# Side-chain changes in a minibinder against BrxF

The starting design was a 74-residue minibinder of three helices, for which no definite position on the target could be predicted. That target was BrxF, a P-loop-containing protein of the BREX-3 system from Sphingomonadales. All structures and outcomes here came from a structure prediction model, and none was tested experimentally.

Target sequence: MLERLQQLAEDAATLKSKLILVVAYTAGGKTEILSRLAESEGMPLINVGTQLSSKLLPIPSLQRSSEVMPLLRELIDETGSQKCVIFDNIEILFEEDLRIAPVDVLKKLAHARPIVAAWPGRFQDGRLTYARTGHREHCEVPIDGAVVFELN

Starting binder: MADDDEREFRRLLREMRRRLREIRRNPENRLELLRELFPYFVEFIENNEIPSEMERVFFRIFFKLSDEIQRQER

Predicted complex (target, then binder):
Amino acid sequence: MLERLQQLAEDAATLKSKLILVVAYTAGGKTEILSRLAESEGMPLINVGTQLSSKLLPIPSLQRSSEVMPLLRELIDETGSQKCVIFDNIEILFEEDLRIAPVDVLKKLAHARPIVAAWPGRFQDGRLTYARTGHREHCEVPIDGAVVFELN
Amino acid sequence: MADDDEREFRRLLREMRRRLREIRRNPENRLELLRELFPYFVEFIENNEIPSEMERVFFRIFFKLSDEIQRQER
């Protein structure tokens, strides 16, 4: 599993999309493999949940949506690395109060630098889905422009 | 279900409430104190491998408090 993800991340610059979404069907598997990828390849690992939240916390709620992209770029720049960036815990991007399109944000960021991100939902029948907090139904997200990597 | 995860969630909530009381007692720098407190909970979350869904609940609590403080300072 790790070797396949390593190869995909190394080839990311030649892919149709430089965004790789890691999907798992068991708890904790994504964080483990992303941590191993970061360590083995020397790629920066950003905990989006904690690090973006820290930067958004002092910003008035009405202004947060417009700050997400600049703040994520800042987090990437702060790594000081030119390598592929790994995003874990991206669930905050799906918060309704942020009013952003998470996959579109990730695609725009990936345009400048390949990104491997933990997908917080499922991949079924060629479609990405996720469940928001307090909702039973999954929301469908267009896959166009991203590569999906499924953990067994 | 994950009884250990629920215990850790309750422990974090108690600590958060305790720190919130400390912030309320210091009216001059509440937002800055909240920002200083946030890394403490980040470290706790990371050291205990809290599931990301529970992690989101903790962040919502911090965001609600930040919004409350900012409204009061308006």

Each variant altered the binder and was compared with the parent, the best design up to that point.

## Arg35Gln, Glu46Lys and Phe62Tyr

The variant combining Arg35Gln, Glu46Lys and Phe62Tyr underperformed in silico. It altered two charges on helix 2 and added a hydroxyl on helix 3. Neither it nor the parent had a reliable placement, so contacts offered no explanation.

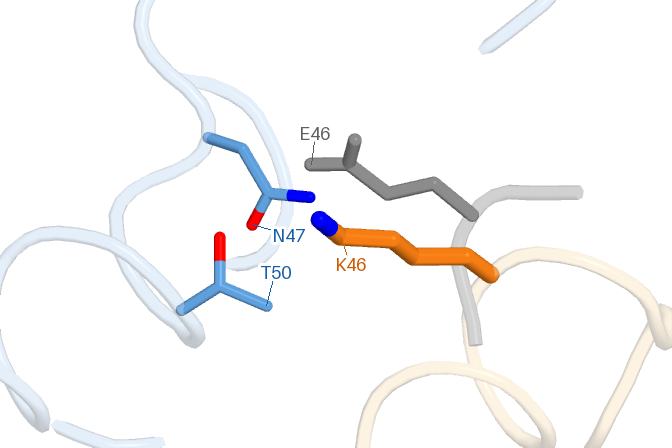
Glu46Lys near target Asn47 and Thr50, with the old side chain gray, the new one orange and target residues blue. Here and below, any dashes link polar atoms that lie close in one sampled model; some don't hold up in repeat predictions, and the text doesn't count them.

## Phe63Val and Gln70Met

Phe63Val with Gln70Met was disfavored by the calculation. A small branched side chain replaced a ring on helix 3, and a nonpolar chain replaced an amide, but the binder still found no definite site.

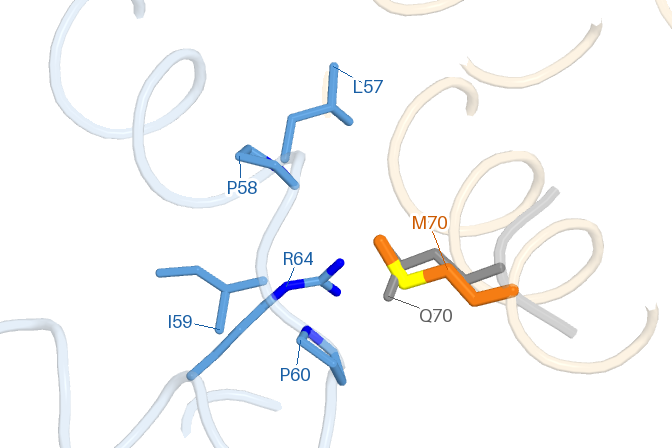
Gln70Met with target Leu57, Pro58, Ile59, Pro60 and Arg64.

## Glu46His and Phe63Gln

Glu46His and Phe63Gln together underperformed in silico. Removing an acid from helix 2 and making position 63 polar left the placement unresolved, and the starting design remained the parent.

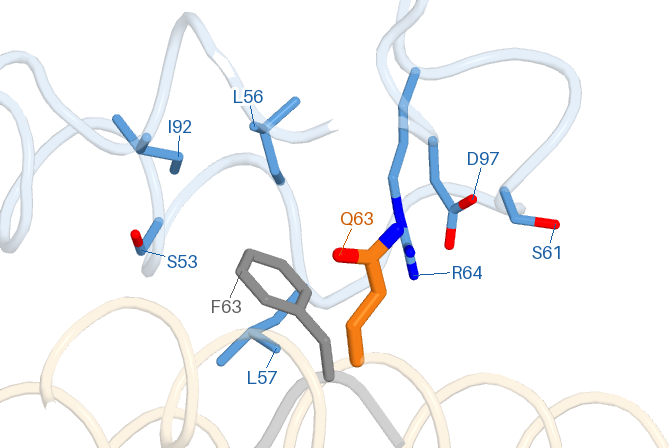
Phe63Gln with target residues including Leu56, Leu57 and Arg64.

## Ser52Tyr and Phe63Leu

With Ser52Tyr and Phe63Leu, the variant outperformed its parent in silico, and a defined interface appeared along helix 3. Tyr52 hydrogen-bonded to target Asp88 and lay against that residue and Asn89. Leu63 nestled among target Leu56, Leu57 and Arg64, with a backbone hydrogen bond to the arginine.

Tyrosine reaches farther than serine while keeping a hydroxyl, and leucine may fit this largely nonpolar patch more easily than a rigid ring. Their separate contributions were unknown, and both were carried forward.

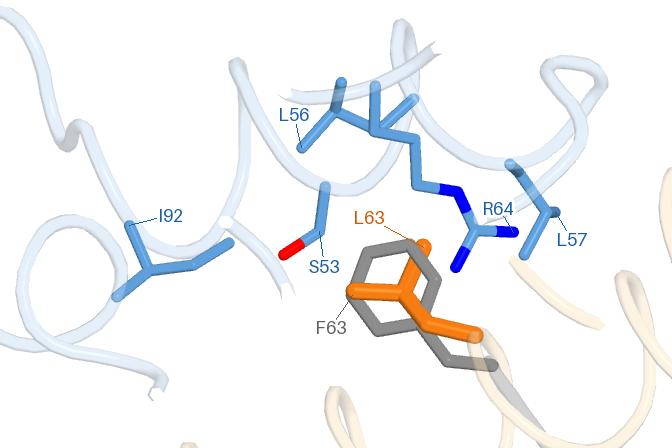
Phe63Leu with target Ser53, Leu56, Leu57, Arg64 and Ile92.

## Arg56Lys and Gln70Tyr

The calculation strongly disfavored Arg56Lys with Gln70Tyr. In the parent, binder Arg56 had rested on target Glu91 and hydrogen-bonded to Tyr130, close to the like charge of Arg132. Binder Gln70 had hydrogen-bonded to the backbone of target Leu57 and touched Pro60. The variant had no dependable pose, and either change could have been responsible.

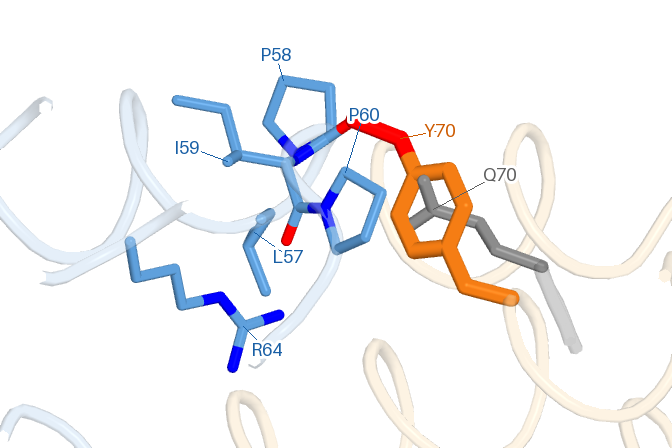
Gln70Tyr with target Leu57 through Pro60, and Arg64.

## Tyr52Phe and Arg56Glu

Tyr52Phe plus Arg56Glu underperformed badly in silico, and the placement became uncertain. Phenylalanine lacked the hydroxyl for bonding to target Asp88, while glutamate put a negative charge where arginine had met target Glu91. A lost hydrogen bond and charge repulsion were both plausible causes.

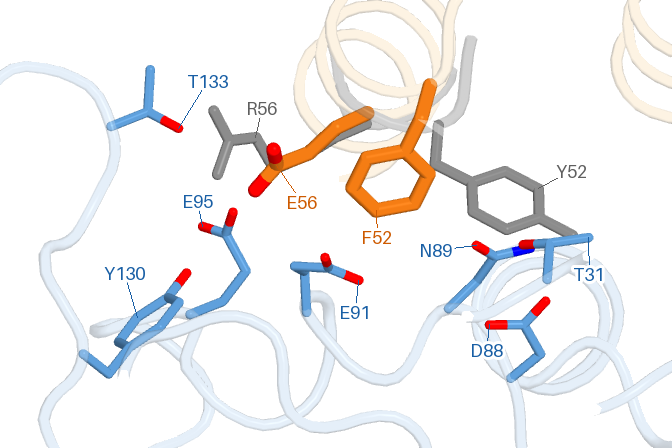
Arg56Glu and Tyr52Phe with target residues including Asp88, Glu91 and Glu95.

## Tyr52Phe and Phe59Pro

Pairing Tyr52Phe with Phe59Pro was heavily disfavored, leaving no clear binding mode. Binder Phe59 had covered target Gly49, Thr50 and Ser53, small residues that leave room for a ring. Proline removed that ring and may have distorted helix 3, compounding the missing hydroxyl at position 52.

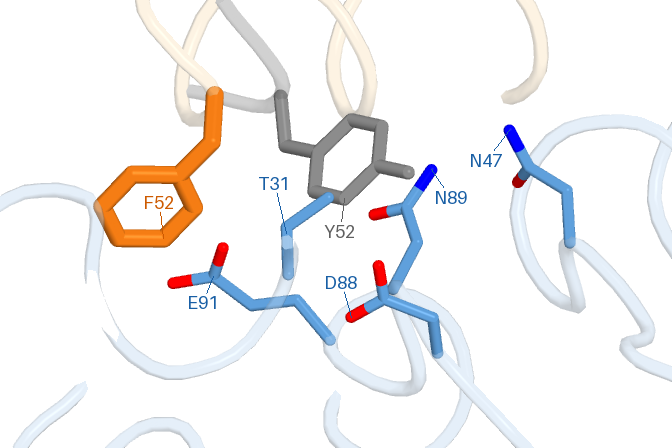
Tyr52Phe, laid onto the parent's pose, with target residues including Asp88 and Asn89.

## Arg56Met and Phe62Ile

Arg56Met with Phe62Ile underperformed in silico and could not be placed with confidence. Methionine kept a long chain but gave up arginine's charge and its hydrogen bond to target Tyr130. Binder Phe62 had only grazed target Leu57, so position 56 seemed the likelier cause.

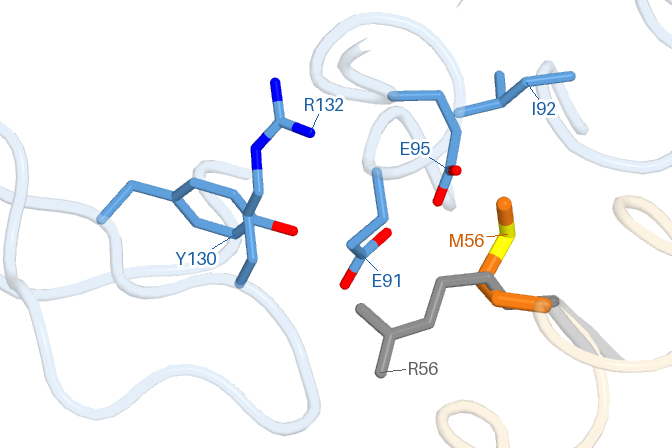
Arg56Met with target Glu91, Ile92, Glu95, Tyr130 and Arg132.

## Phe38Leu and Leu63Phe

The calculation disfavored Phe38Leu with Leu63Phe, and the pose was lost. From helix 2, binder Phe38 had spanned target Ser53, Ser54 and Leu57, a surface that leucine might cover less fully. Position 63 regained its original ring, so the result also fitted a preference for leucine there.

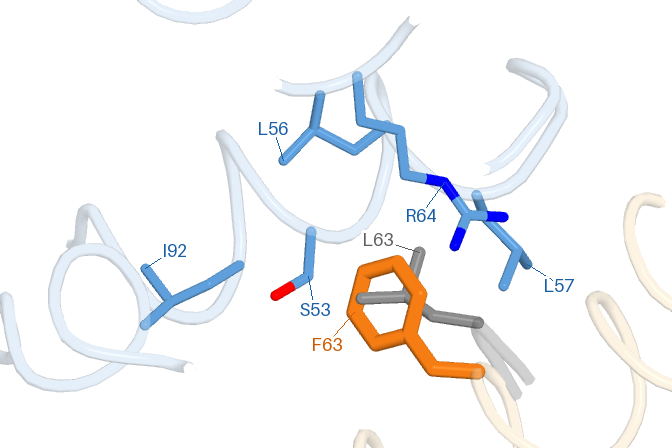
Leu63Phe with target Ser53, Leu56, Leu57, Arg64 and Ile92.

## Arg60Lys and Leu63Met

Arg60Lys and Leu63Met, both conservative changes, jointly underperformed in silico. Binder Arg60 had formed a salt bridge with target Glu95, and Leu63 had lain against target Leu56 and Leu57. Charge and hydrophobicity were preserved, yet no firm placement survived, suggesting that shape mattered at one or both positions.

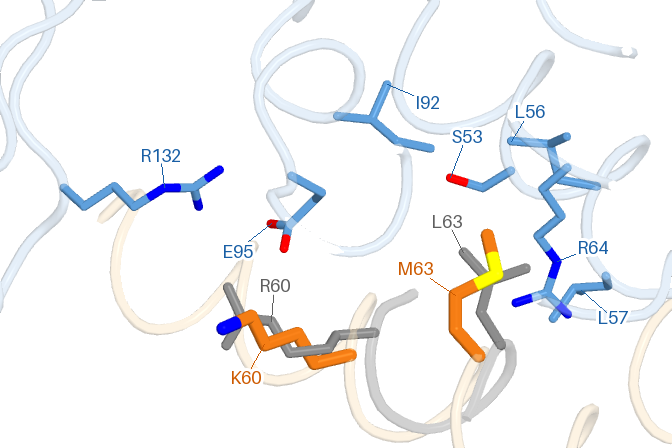
Leu63Met and Arg60Lys with target residues including Leu56, Leu57 and Glu95.

## Glu55Leu, Arg56Asp and Leu63Lys

Glu55Leu, Arg56Asp and Leu63Lys were strongly disfavored as a set, with no settled pose. Leucine could not reproduce the hydrogen bond from binder Glu55 to target Asn89. Aspartate brought an acid toward target Glu91, and lysine brought a charge to the patch formed by target Leu56, Leu57 and Arg64. Any of these mismatches could have contributed.

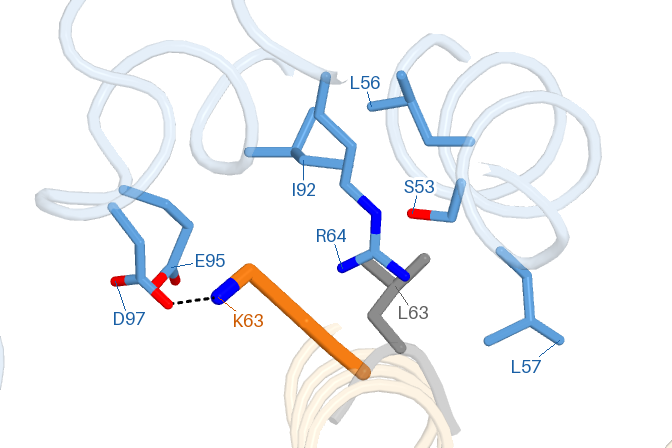
Leu63Lys with target residues including Leu56, Leu57 and Arg64.

## Tyr52His, Phe59Asn and Phe62Leu

The variant bearing Tyr52His, Phe59Asn and Phe62Leu underperformed by a wide margin in silico and lacked a trustworthy placement. Histidine may have been too short to reach target Asp88, and asparagine offered little nonpolar surface to target Gly49, Thr50 and Ser53. Position 62 had only a marginal contact to lose.

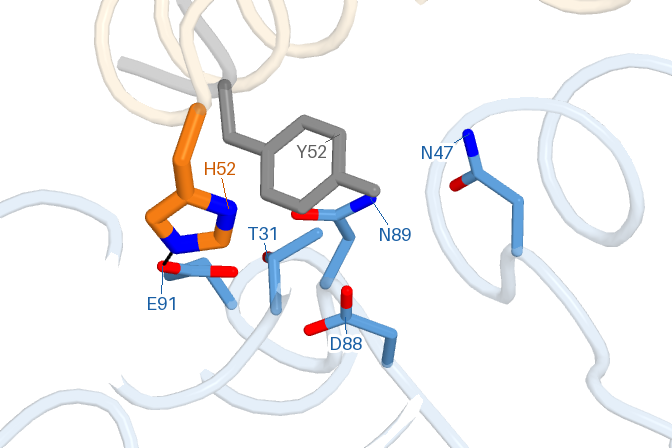
Tyr52His with target Thr31, Asn47, Asp88, Asn89 and Glu91.

## Arg56Trp and Phe59Ser

Arg56Trp with Phe59Ser was sharply disfavored, and the interface was no longer defined. Tryptophan put neutral bulk beside target Glu91, while serine removed the ring over target Gly49, Thr50 and Ser53. An aromatic group gained at one position apparently did not make up for one lost at another.

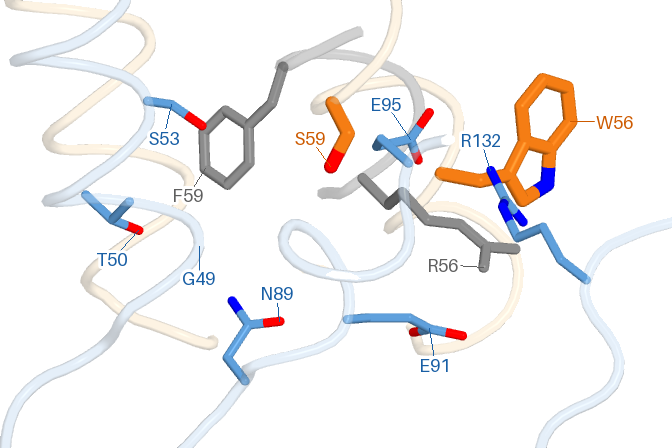
Arg56Trp and Phe59Ser, laid onto the parent's pose, with target residues including Gly49, Thr50, Ser53 and Glu91.

## Glu53Arg and Gln70Ile

Glu53Arg with Gln70Ile greatly outperformed the parent in silico. Binder Glu53 had sat near the like charge of target Glu91. Arginine made only glancing contact there, so any benefit probably came from relieved repulsion. Ile70 traded glutamine's hydrogen bond for contact with target Pro58, Ile59 and Pro60, a nonpolar loop suited to an aliphatic side chain.

Elsewhere, binder Arg56 and Arg60 gained salt bridges to target Glu137, and binder Arg35 met target Leu57, while binder Lys64 lost its bridge to target Asp97. Both changes were kept, with the credit undivided.

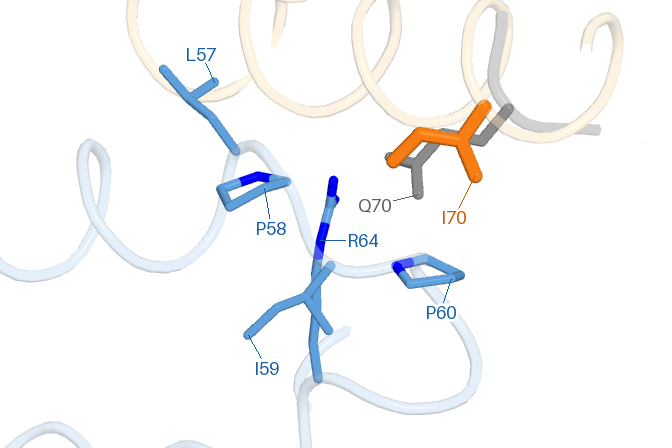
Gln70Ile with target Leu57, Pro58, Ile59, Pro60 and Arg64.

## Glu55Gln and Arg56Lys

The calculation favored Glu55Gln with Arg56Lys, and this variant became the parent. Gln55 preserved the hydrogen bond to target Asn89 while shedding a negative charge near an acidic surface. Lys56 kept arginine's contacts with target Glu91, Tyr130 and Glu137, lost a salt bridge to Glu95 and added contact with Ile92.

Binder Lys64 regained its bridge to target Asp97, though binder Leu31 and Asp67 each lost a contact. Lysine's acceptance here cast suspicion on Gln70Tyr in their earlier pairing, although the parent had changed since then.

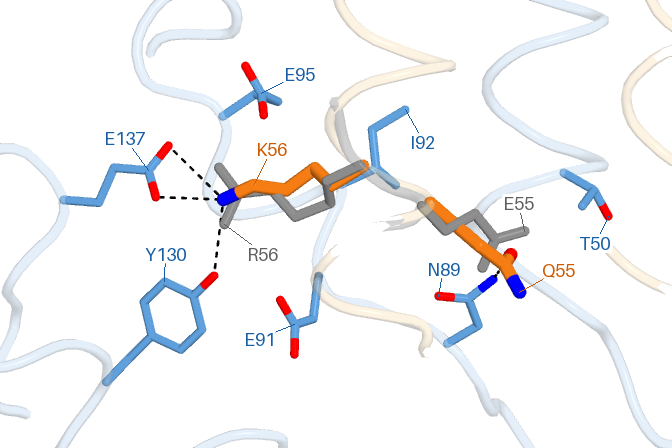
Arg56Lys and Glu55Gln with target residues including Asn89, Glu91, Tyr130 and Glu137.

## Phe44Leu and Ser66Gly

Phe44Leu with Ser66Gly underperformed in silico and was not retained. Position 44 had no steady target contact in either form. Binder Ser66 had hydrogen-bonded to target Arg64 and the backbone of Leu57, whereas glycine merely brushed them and may also have loosened the helix. At the far end of the interface, binder Tyr52 switched its hydrogen bond from target Asp88 to Glu91.

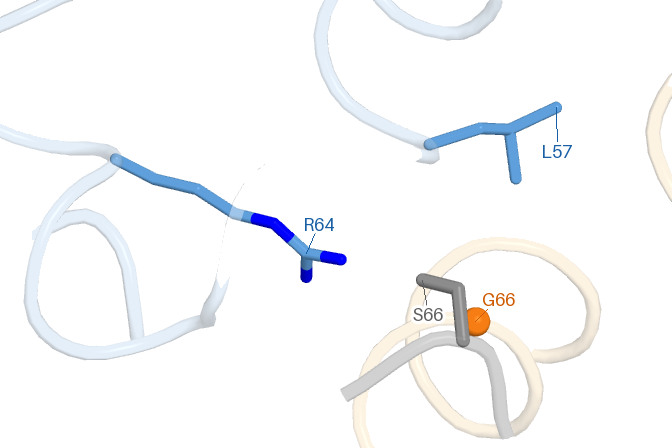
Ser66Gly with target Leu57 and Arg64.

## Asp4Ala, Asn47Lys and Phe62Leu

Asp4Ala, Asn47Lys and Phe62Leu together were favored by the calculation and carried forward. Positions 4 and 47 made no lasting target contact before or after, and Leu62 skimmed target Leu57 as phenylalanine had. Binder Leu31 recovered contact with target Pro58, while binder Lys56 and Lys64 parted from target Ile92 and Asp97, respectively. These contacts did not clearly explain the gain, though a more positive binder might suit the acidic part of the site.

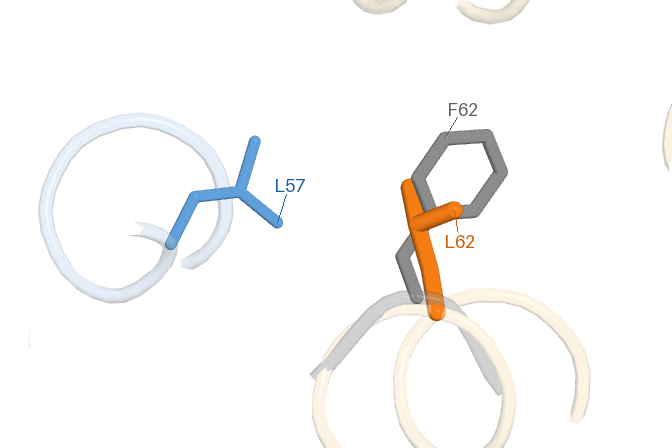
Phe62Leu with target Leu57.

## What BrxF wants from a binder

That last variant was the best overall, far outperforming the start in silico and having a confidently predicted interface.

Final binder: MADADEREFRRLLREMRRRLREIRRNPENRLELLRELFPYFVEFIEKNEIPYRMQKVFFRILLKLSDEIIRQER

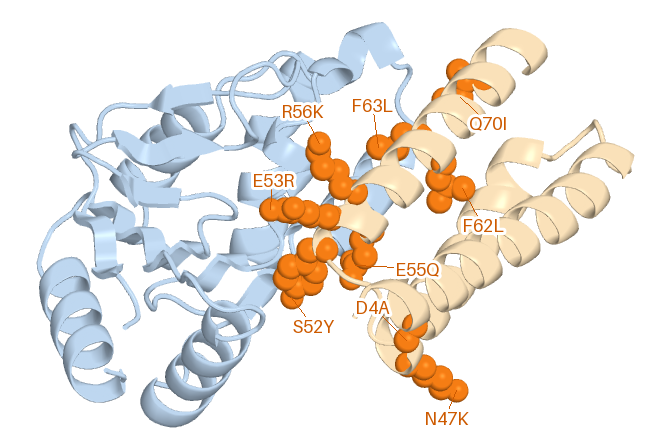
The final complex, with the target pale blue, the binder pale orange and side chains that differ from the start as orange spheres.

The predictions favor a binder whose helix 3 meets a polar, acidic region at one end and a nonpolar one at the other. At the acidic end, they favor tyrosine at binder position 52, bonding to target Thr31 and Asp88, and a hydrogen-bonding side chain such as glutamine at 55 for target Asn89. Lysine or arginine at 56 and arginine at 60 pair with target Glu95 and Glu137.

Farther along, they favor phenylalanine at 59 over target Gly49, Thr50 and Ser53, leucine at 63 against target Leu56 and Leu57, and isoleucine at 70 on the target's Pro58–Pro60 loop. Binder Ser66 and Asp67 add hydrogen bonds to the target backbone. From helix 2, Leu31, Arg35, Phe38 and Val42 cover the target's flank between Thr50 and Pro58.

The predictions argue against acids at 53 and 56, an uncharged residue at 56, loss of the hydroxyl at 52 or 66, loss of the ring at 38 or 59, and polar or aromatic residues at 63. Because every variant combined changes, these single-position preferences remain inferences.